The binder, a nanobody, covers a helical stretch and neighbouring loops of its target, a BT4734-like N-terminal domain-containing protein. This surface mixes aromatic rings and leucines with polar and charged side chains. All structures and binding effects here are computed, not measured.

Target sequence: MDQQMSYFLPPITNTLPTGNCTLREVYRWITEDKSLETVTNELRAFIREGRVAEYRQLKQRQLPFVTPHGVFSRRKSDALISASGLVVVDIDHLASLEEAEQLRDRLFADPYLGTRLAFVSPGGLGVKLFIPGDETVRWAMSYIQLLYADTFKGEVDTCGKDIARCCFLSHDSNAKIFIS

Starting nanobody: EVQLVESGGGVVQPGRSLRLSCAASGFPISDNSMHWVRQAPGKGLEWIGNIEESGTADYNPSLKSLVTISRDDSTNTLYLQMNSLRAEDTAIYYCARIGTDKDRREGSRRRQAYWGKGTLVTVSS

Numbering runs sequentially along each chain, without an antibody scheme. The nanobody's framework lies against target Tyr112, Trp139, Ser142, Tyr143, Leu146 and Leu147. Its three binding loops, CDR1 to CDR3, also reach the helical stretch. Every substitution below is in the binder.

## Trial 1: position 98

Would you keep or drop the CDR3 substitution Ile98 to Leu?

Result: Keep it; predicted binding improves greatly. Both isomers rest against target Gln145 and Leu146, so leucine's branch, farther from the backbone, may simply fit better. Binder Glu52 also trades a salt bridge with target Arg138 for a hydrogen bond to Ser142. Leu98 is carried forward.

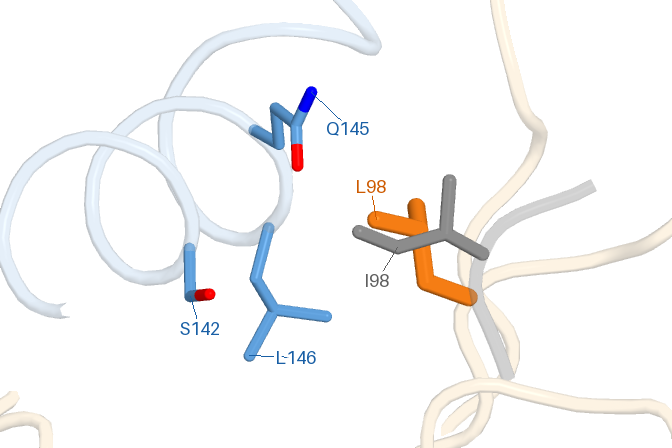
Ile98 to Leu beside target Ser142, Gln145 and Leu146, with the old side chain gray, the new one orange and target residues blue. Throughout, dashed lines are the polar contacts of just the one model drawn; the discussion ignores those that don't recur across predictions.

## Trial 2: positions 50, 110 and 113

Do Asn50 to Gln, Arg110 to Asp and Ala113 to Asp make a stronger or weaker candidate?

Result: Much weaker, by prediction. Binder Asn50 previously hydrogen-bonds to target Ser142, and binder Arg110 to the backbone of target Asp150, while binder Ala113 grazes target Leu146. The variant cannot be placed reliably. An acid near Asp150 could be repelled, but no substitution is isolated.

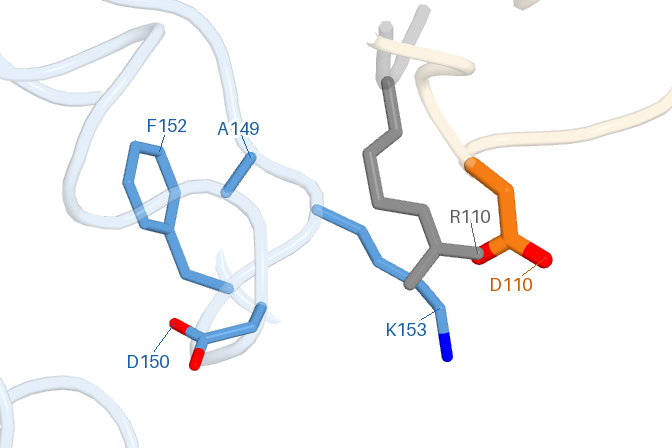
Arg110 to Asp near target Ala149, Asp150, Phe152 and Lys153.

## Trial 3: positions 56, 58 and 111

With Thr56 to Ala, Asp58 to Gln and Arg111 to Lys, would binding suffer?

Result: Yes, predicted binding suffers. In CDR2, Gln58 still lies against target Arg138 and Trp139 but lacks the charge for a salt bridge with Arg138. That is a plausible cause, since the other two positions have little contact to lose.

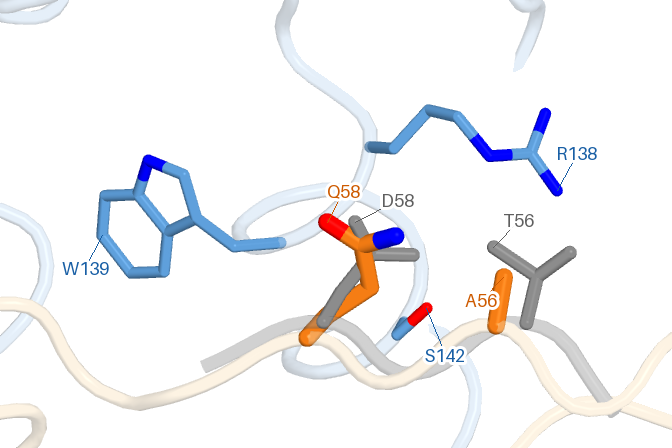
Asp58 to Gln and Thr56 to Ala, with target Arg138, Trp139 and Ser142.

## Trial 4: positions 56, 98 and 110

Do Thr56 to Val, Leu98 to Tyr and Arg110 to Ser improve binding?

Result: No, modelled binding is far worse. Binder Tyr98 keeps leucine's partners and also reaches target Ala149, but binder Ser110 lets go of target Asp150, and Val56 has no lasting contact. Either the bulky ring or the lost arginine could be responsible.

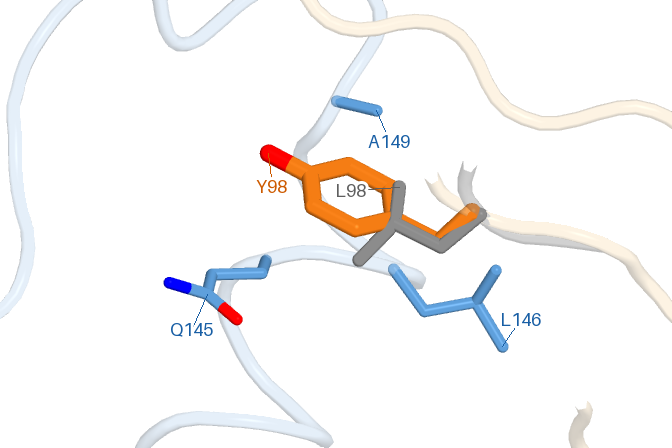
Leu98 to Tyr beside target Gln145, Leu146 and Ala149.

## Trial 5: position 111

Does Arg111 to Tyr, in CDR3, leave affinity intact?

Result: No, predicted affinity drops sharply. Arginine only brushes target Gln145, whereas tyrosine presses against it and forms a hydrogen bond. These added contacts do not explain the loss.

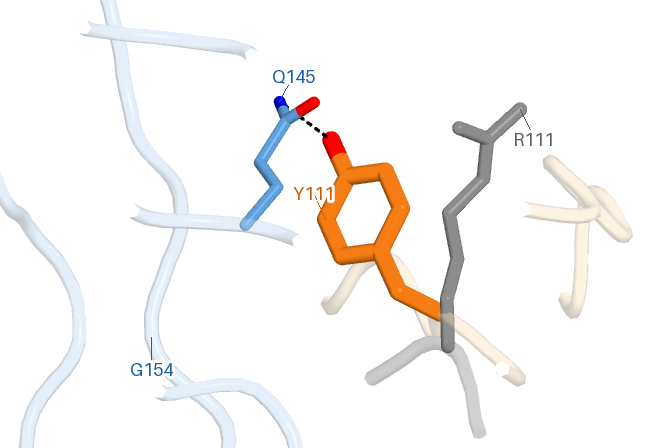
Arg111 to Tyr near target Gln145 and Gly154.

## Trial 6: position 98

Does Leu98 to Val give the target a stronger partner than the best design so far?

Result: No, a far weaker one is predicted. Valine still meets target Gln145 and Leu146, and binder Asn60 gains contact with target Tyr112, but binder Trp47, Asn50 and Glu52 all lose target Ser142. The shorter side chain may change how the nanobody sits.

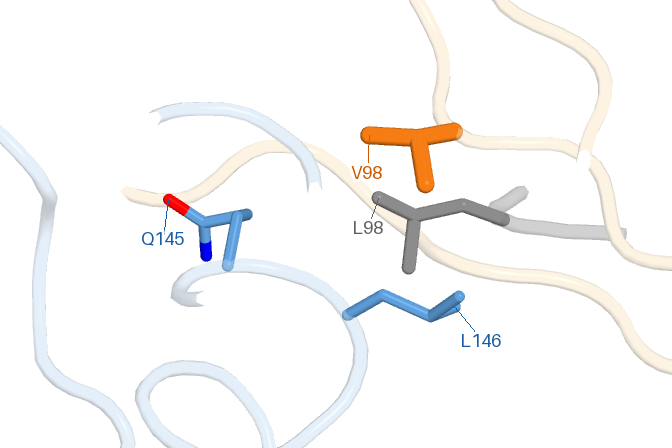
Leu98 to Val beside target Gln145 and Leu146.

## Trial 7: positions 99, 108 and 109

Would you keep or drop a CDR3 with Gly99 to Pro, Ser108 to Gly and Arg109 to Gly?

Result: Drop it; computed binding suffers badly. Of the original residues, only Arg109 holds the target, through a salt bridge with Glu155. No dependable arrangement emerges for the variant. Proline restricts the backbone and glycine loosens it, so the loop's shape may be disturbed.

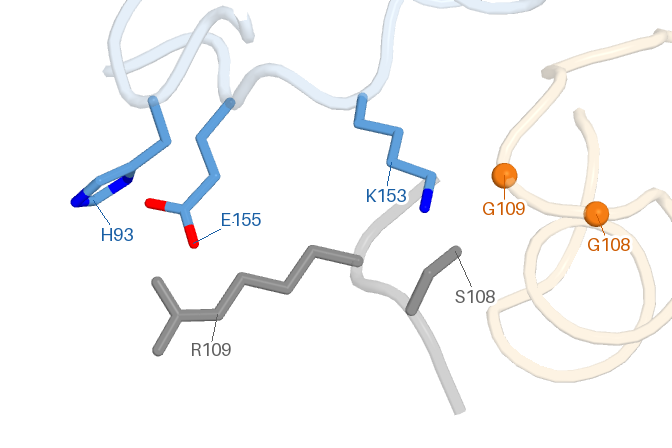
Arg109 to Gly and Ser108 to Gly, overlaid on the earlier design's pose, with target His93, Lys153 and Glu155.

## Trial 8: positions 58, 109 and 112

Is a variant with Asp58 to Gln, Arg109 to Ala and Gln112 to Tyr a stronger or weaker candidate?

Result: Far weaker, the prediction suggests. Binder positions 58 and 109 lose their salt bridges with target Arg138 and Glu155, and the new tyrosine finds no stable partner. Gains, including a hydrogen bond from Gln58 to the backbone of target Trp139, apparently fail to compensate.

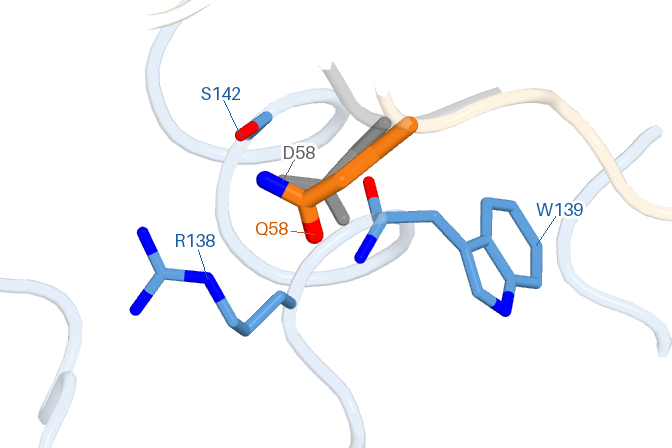
Asp58 to Gln beside target Arg138, Trp139 and Ser142.

## Trial 9: position 35

Would binding suffer from His35 to Ala, in CDR1?

Result: Yes, it is predicted to suffer severely. Histidine sits against target Ser142 and Leu146, and alanine's methyl group probably leaves a gap there. The variant's position on the target is uncertain.

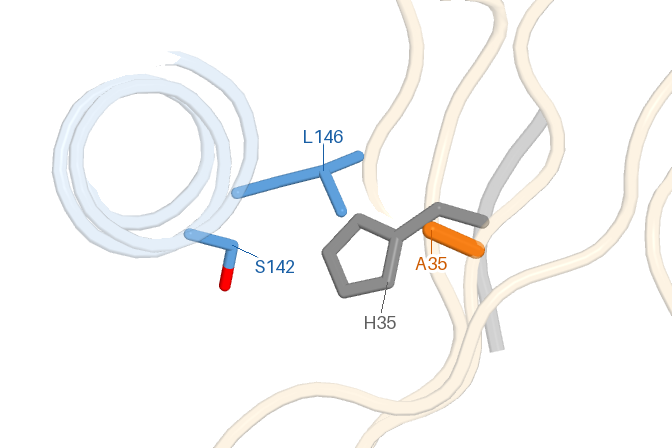
His35 to Ala beside target Ser142 and Leu146.

## Trial 10: position 98

Does Leu98 to Asn make the nanobody bind better?

Result: No, it is expected to bind far worse. Asparagine hydrogen-bonds to the backbone of target Ser142 but leaves Gln145 and Leu146, and binder Trp47, Glu52 and Asp58 lose contacts too. A polar amide seems a poor replacement for nonpolar packing here.

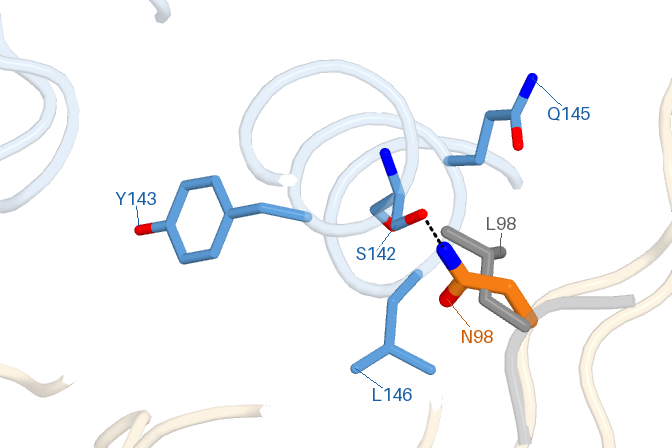
Leu98 to Asn, with the old binder overlaid on the new pose, near target Ser142, Tyr143, Gln145 and Leu146.

## Trial 11: position 110

Is affinity preserved with Arg110 to Leu, in CDR3?

Result: No, computed affinity drops. Leucine settles against target Phe152 and Lys153, but its side chain cannot replace arginine's hydrogen bond to the Asp150 backbone. This position appears to prefer a long hydrogen-bond donor.

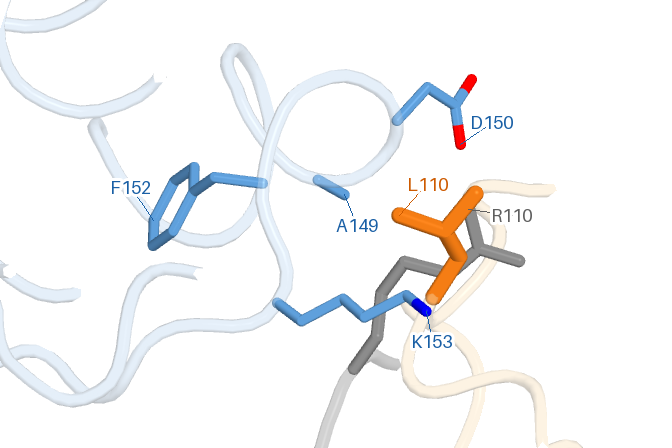
Arg110 to Leu, with the old binder overlaid on the new pose, near target Ala149, Asp150, Phe152 and Lys153.

## Trial 12: position 111

Does Arg111 to Glu give the target a stronger partner?

Result: No, a much weaker one in the model. The original arginine only skims target Gln145, and the variant has no reliable placement, so contacts explain little. Since tyrosine also fares badly, positive charge may matter here.

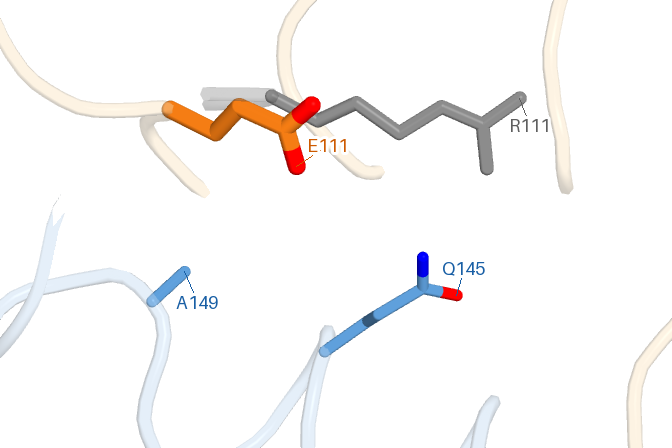
Arg111 to Glu near target Gln145 and Ala149.

## Trial 13: position 35

Would you keep or drop His35 to Leu?

Result: Drop it; predicted binding falls steeply. Without histidine against target Ser142 and Leu146, the complex again cannot be modelled with confidence. Together with alanine, this suggests that the ring's flat shape or polarity matters.

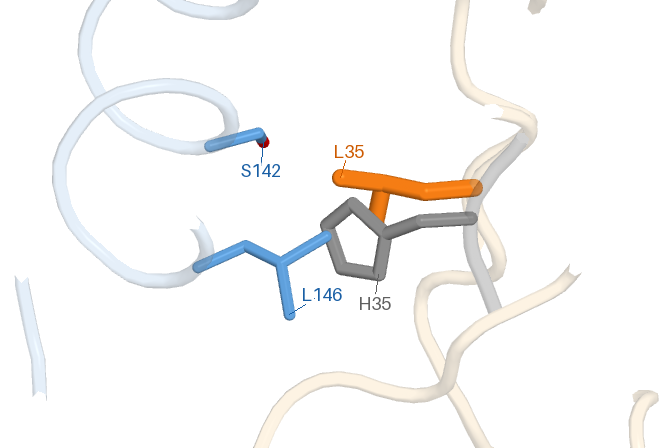
His35 to Leu beside target Ser142 and Leu146.

## Trial 14: positions 57, 103 and 106

Do Ala57 to Ile, Asp103 to Glu and Glu106 to Leu make a stronger or weaker candidate?

Result: Stronger, by prediction. Ile57 in CDR2 just grazes target Arg138, and neither CDR3 position holds the target before or after. Binder Arg110 gains packing against target Phe152, while binder Glu52 loses its hydrogen bond to target Ser142. The benefit may be indirect and cannot be assigned to one substitution. All three join Leu98 in the best design so far.

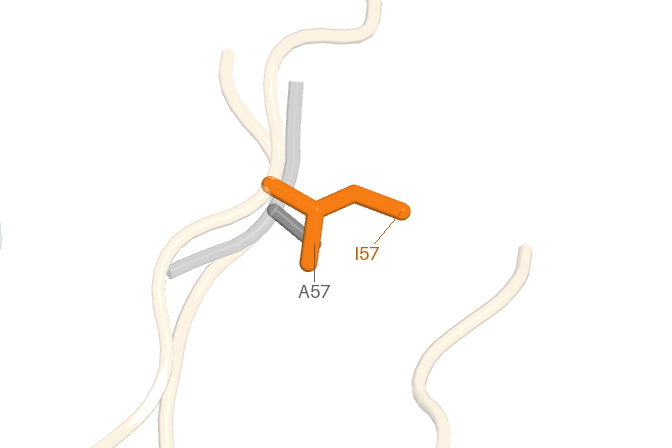
Ala57 to Ile, with no target residue close enough to draw.

## Trial 15: position 109

Would binding suffer from Arg109 to Gly alone?

Result: No, predicted binding holds about steady. In the best design so far, Arg109 no longer has a persistent partner, and glycine merely brushes target Lys153. There seems to be little to lose in this setting.

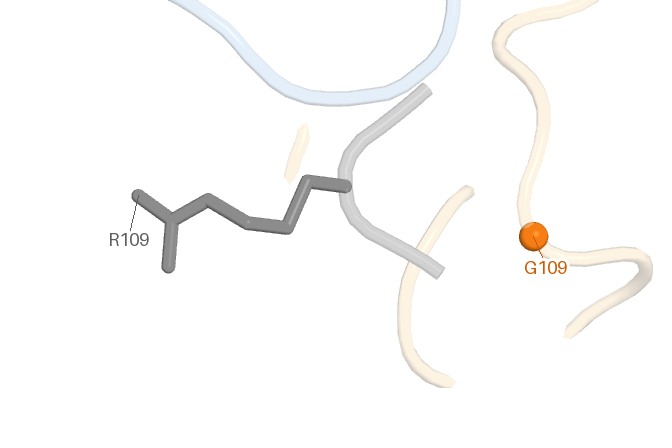
Arg109 to Gly, with the old binder overlaid on the new pose and no target residue close enough to draw.

## Trial 16: position 107

Does Gly107 to Ala improve binding?

Result: No, modelled binding stays about the same. Neither residue engages the target steadily, and CDR3 appears to tolerate the added methyl group. The best design so far retains both Gly107 and Arg109.

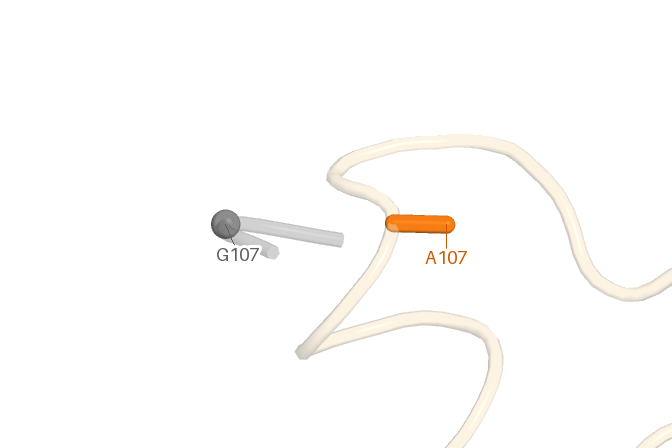
Gly107 to Ala, with the old binder overlaid on the new pose and no target residue near enough to show.

## Trial 17: positions 98, 109 and 113

Do Leu98 to His, Arg109 to His and Ala113 to Leu leave affinity intact?

Result: No, predicted affinity drops. Binder His98 makes only glancing contact with target Gln145 and Leu146, as does binder Leu113 with Leu146 and Ala149. Position 109 stays unengaged, while binder Arg110 loses its packing against target Phe152 and Lys153. Looser packing at 98 and 110 may account for the decline.

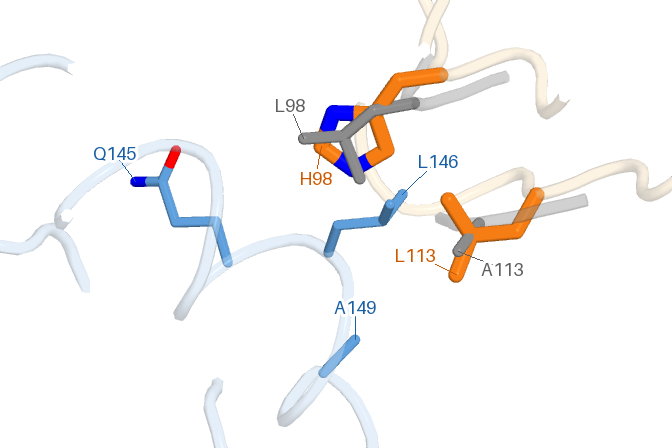
Leu98 to His and Ala113 to Leu near target Gln145, Leu146 and Ala149.

## What this target wants

The overall best design comes from trial 14 and carries Ala57 to Ile, Ile98 to Leu, Asp103 to Glu and Glu106 to Leu. It is predicted to bind far better than the start, with moderate confidence in the modelled interface.

Final sequence: EVQLVESGGGVVQPGRSLRLSCAASGFPISDNSMHWVRQAPGKGLEWIGNIEESGTIDYNPSLKSLVTISRDDSTNTLYLQMNSLRAEDTAIYYCARLGTDKERRLGSRRRQAYWGKGTLVTVSS

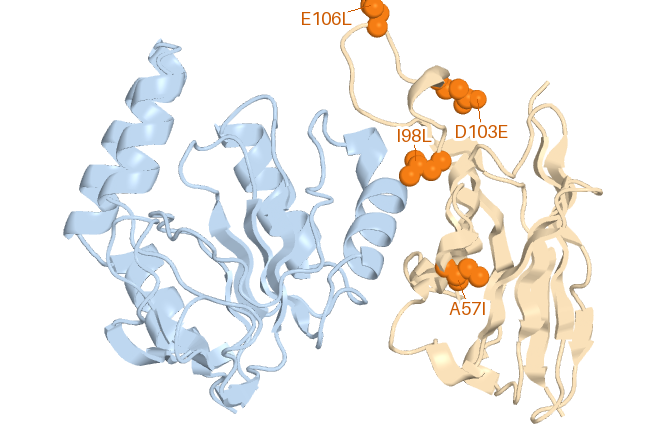
The final complex, with the target pale blue, the binder pale orange and side chains that differ from the start as orange spheres.

The predictions favor nonpolar cover for target Leu146 and Leu147, supplied by binder Val37, Leu45, Ala96, Leu98 and Trp115. Binder Trp47 spans target Trp139, Ser142 and Tyr143, and binder Asn50 hydrogen-bonds to Ser142, though neither is tested alone.

Single substitutions support leucine at binder position 98, histidine at 35, and arginine at 110 and 111. In the final model, Arg110 hydrogen-bonds to the backbone of target Ala149 and Phe152. Combined substitutions suggest, less firmly, an acid at binder position 58 facing target Arg138. Positions 107 and 109 appear more tolerant in the final design.

The predictions disfavor polar side chains, or those branching next to the backbone, at 98, aliphatic replacements at 35, and loss of positive charge at 110 or 111.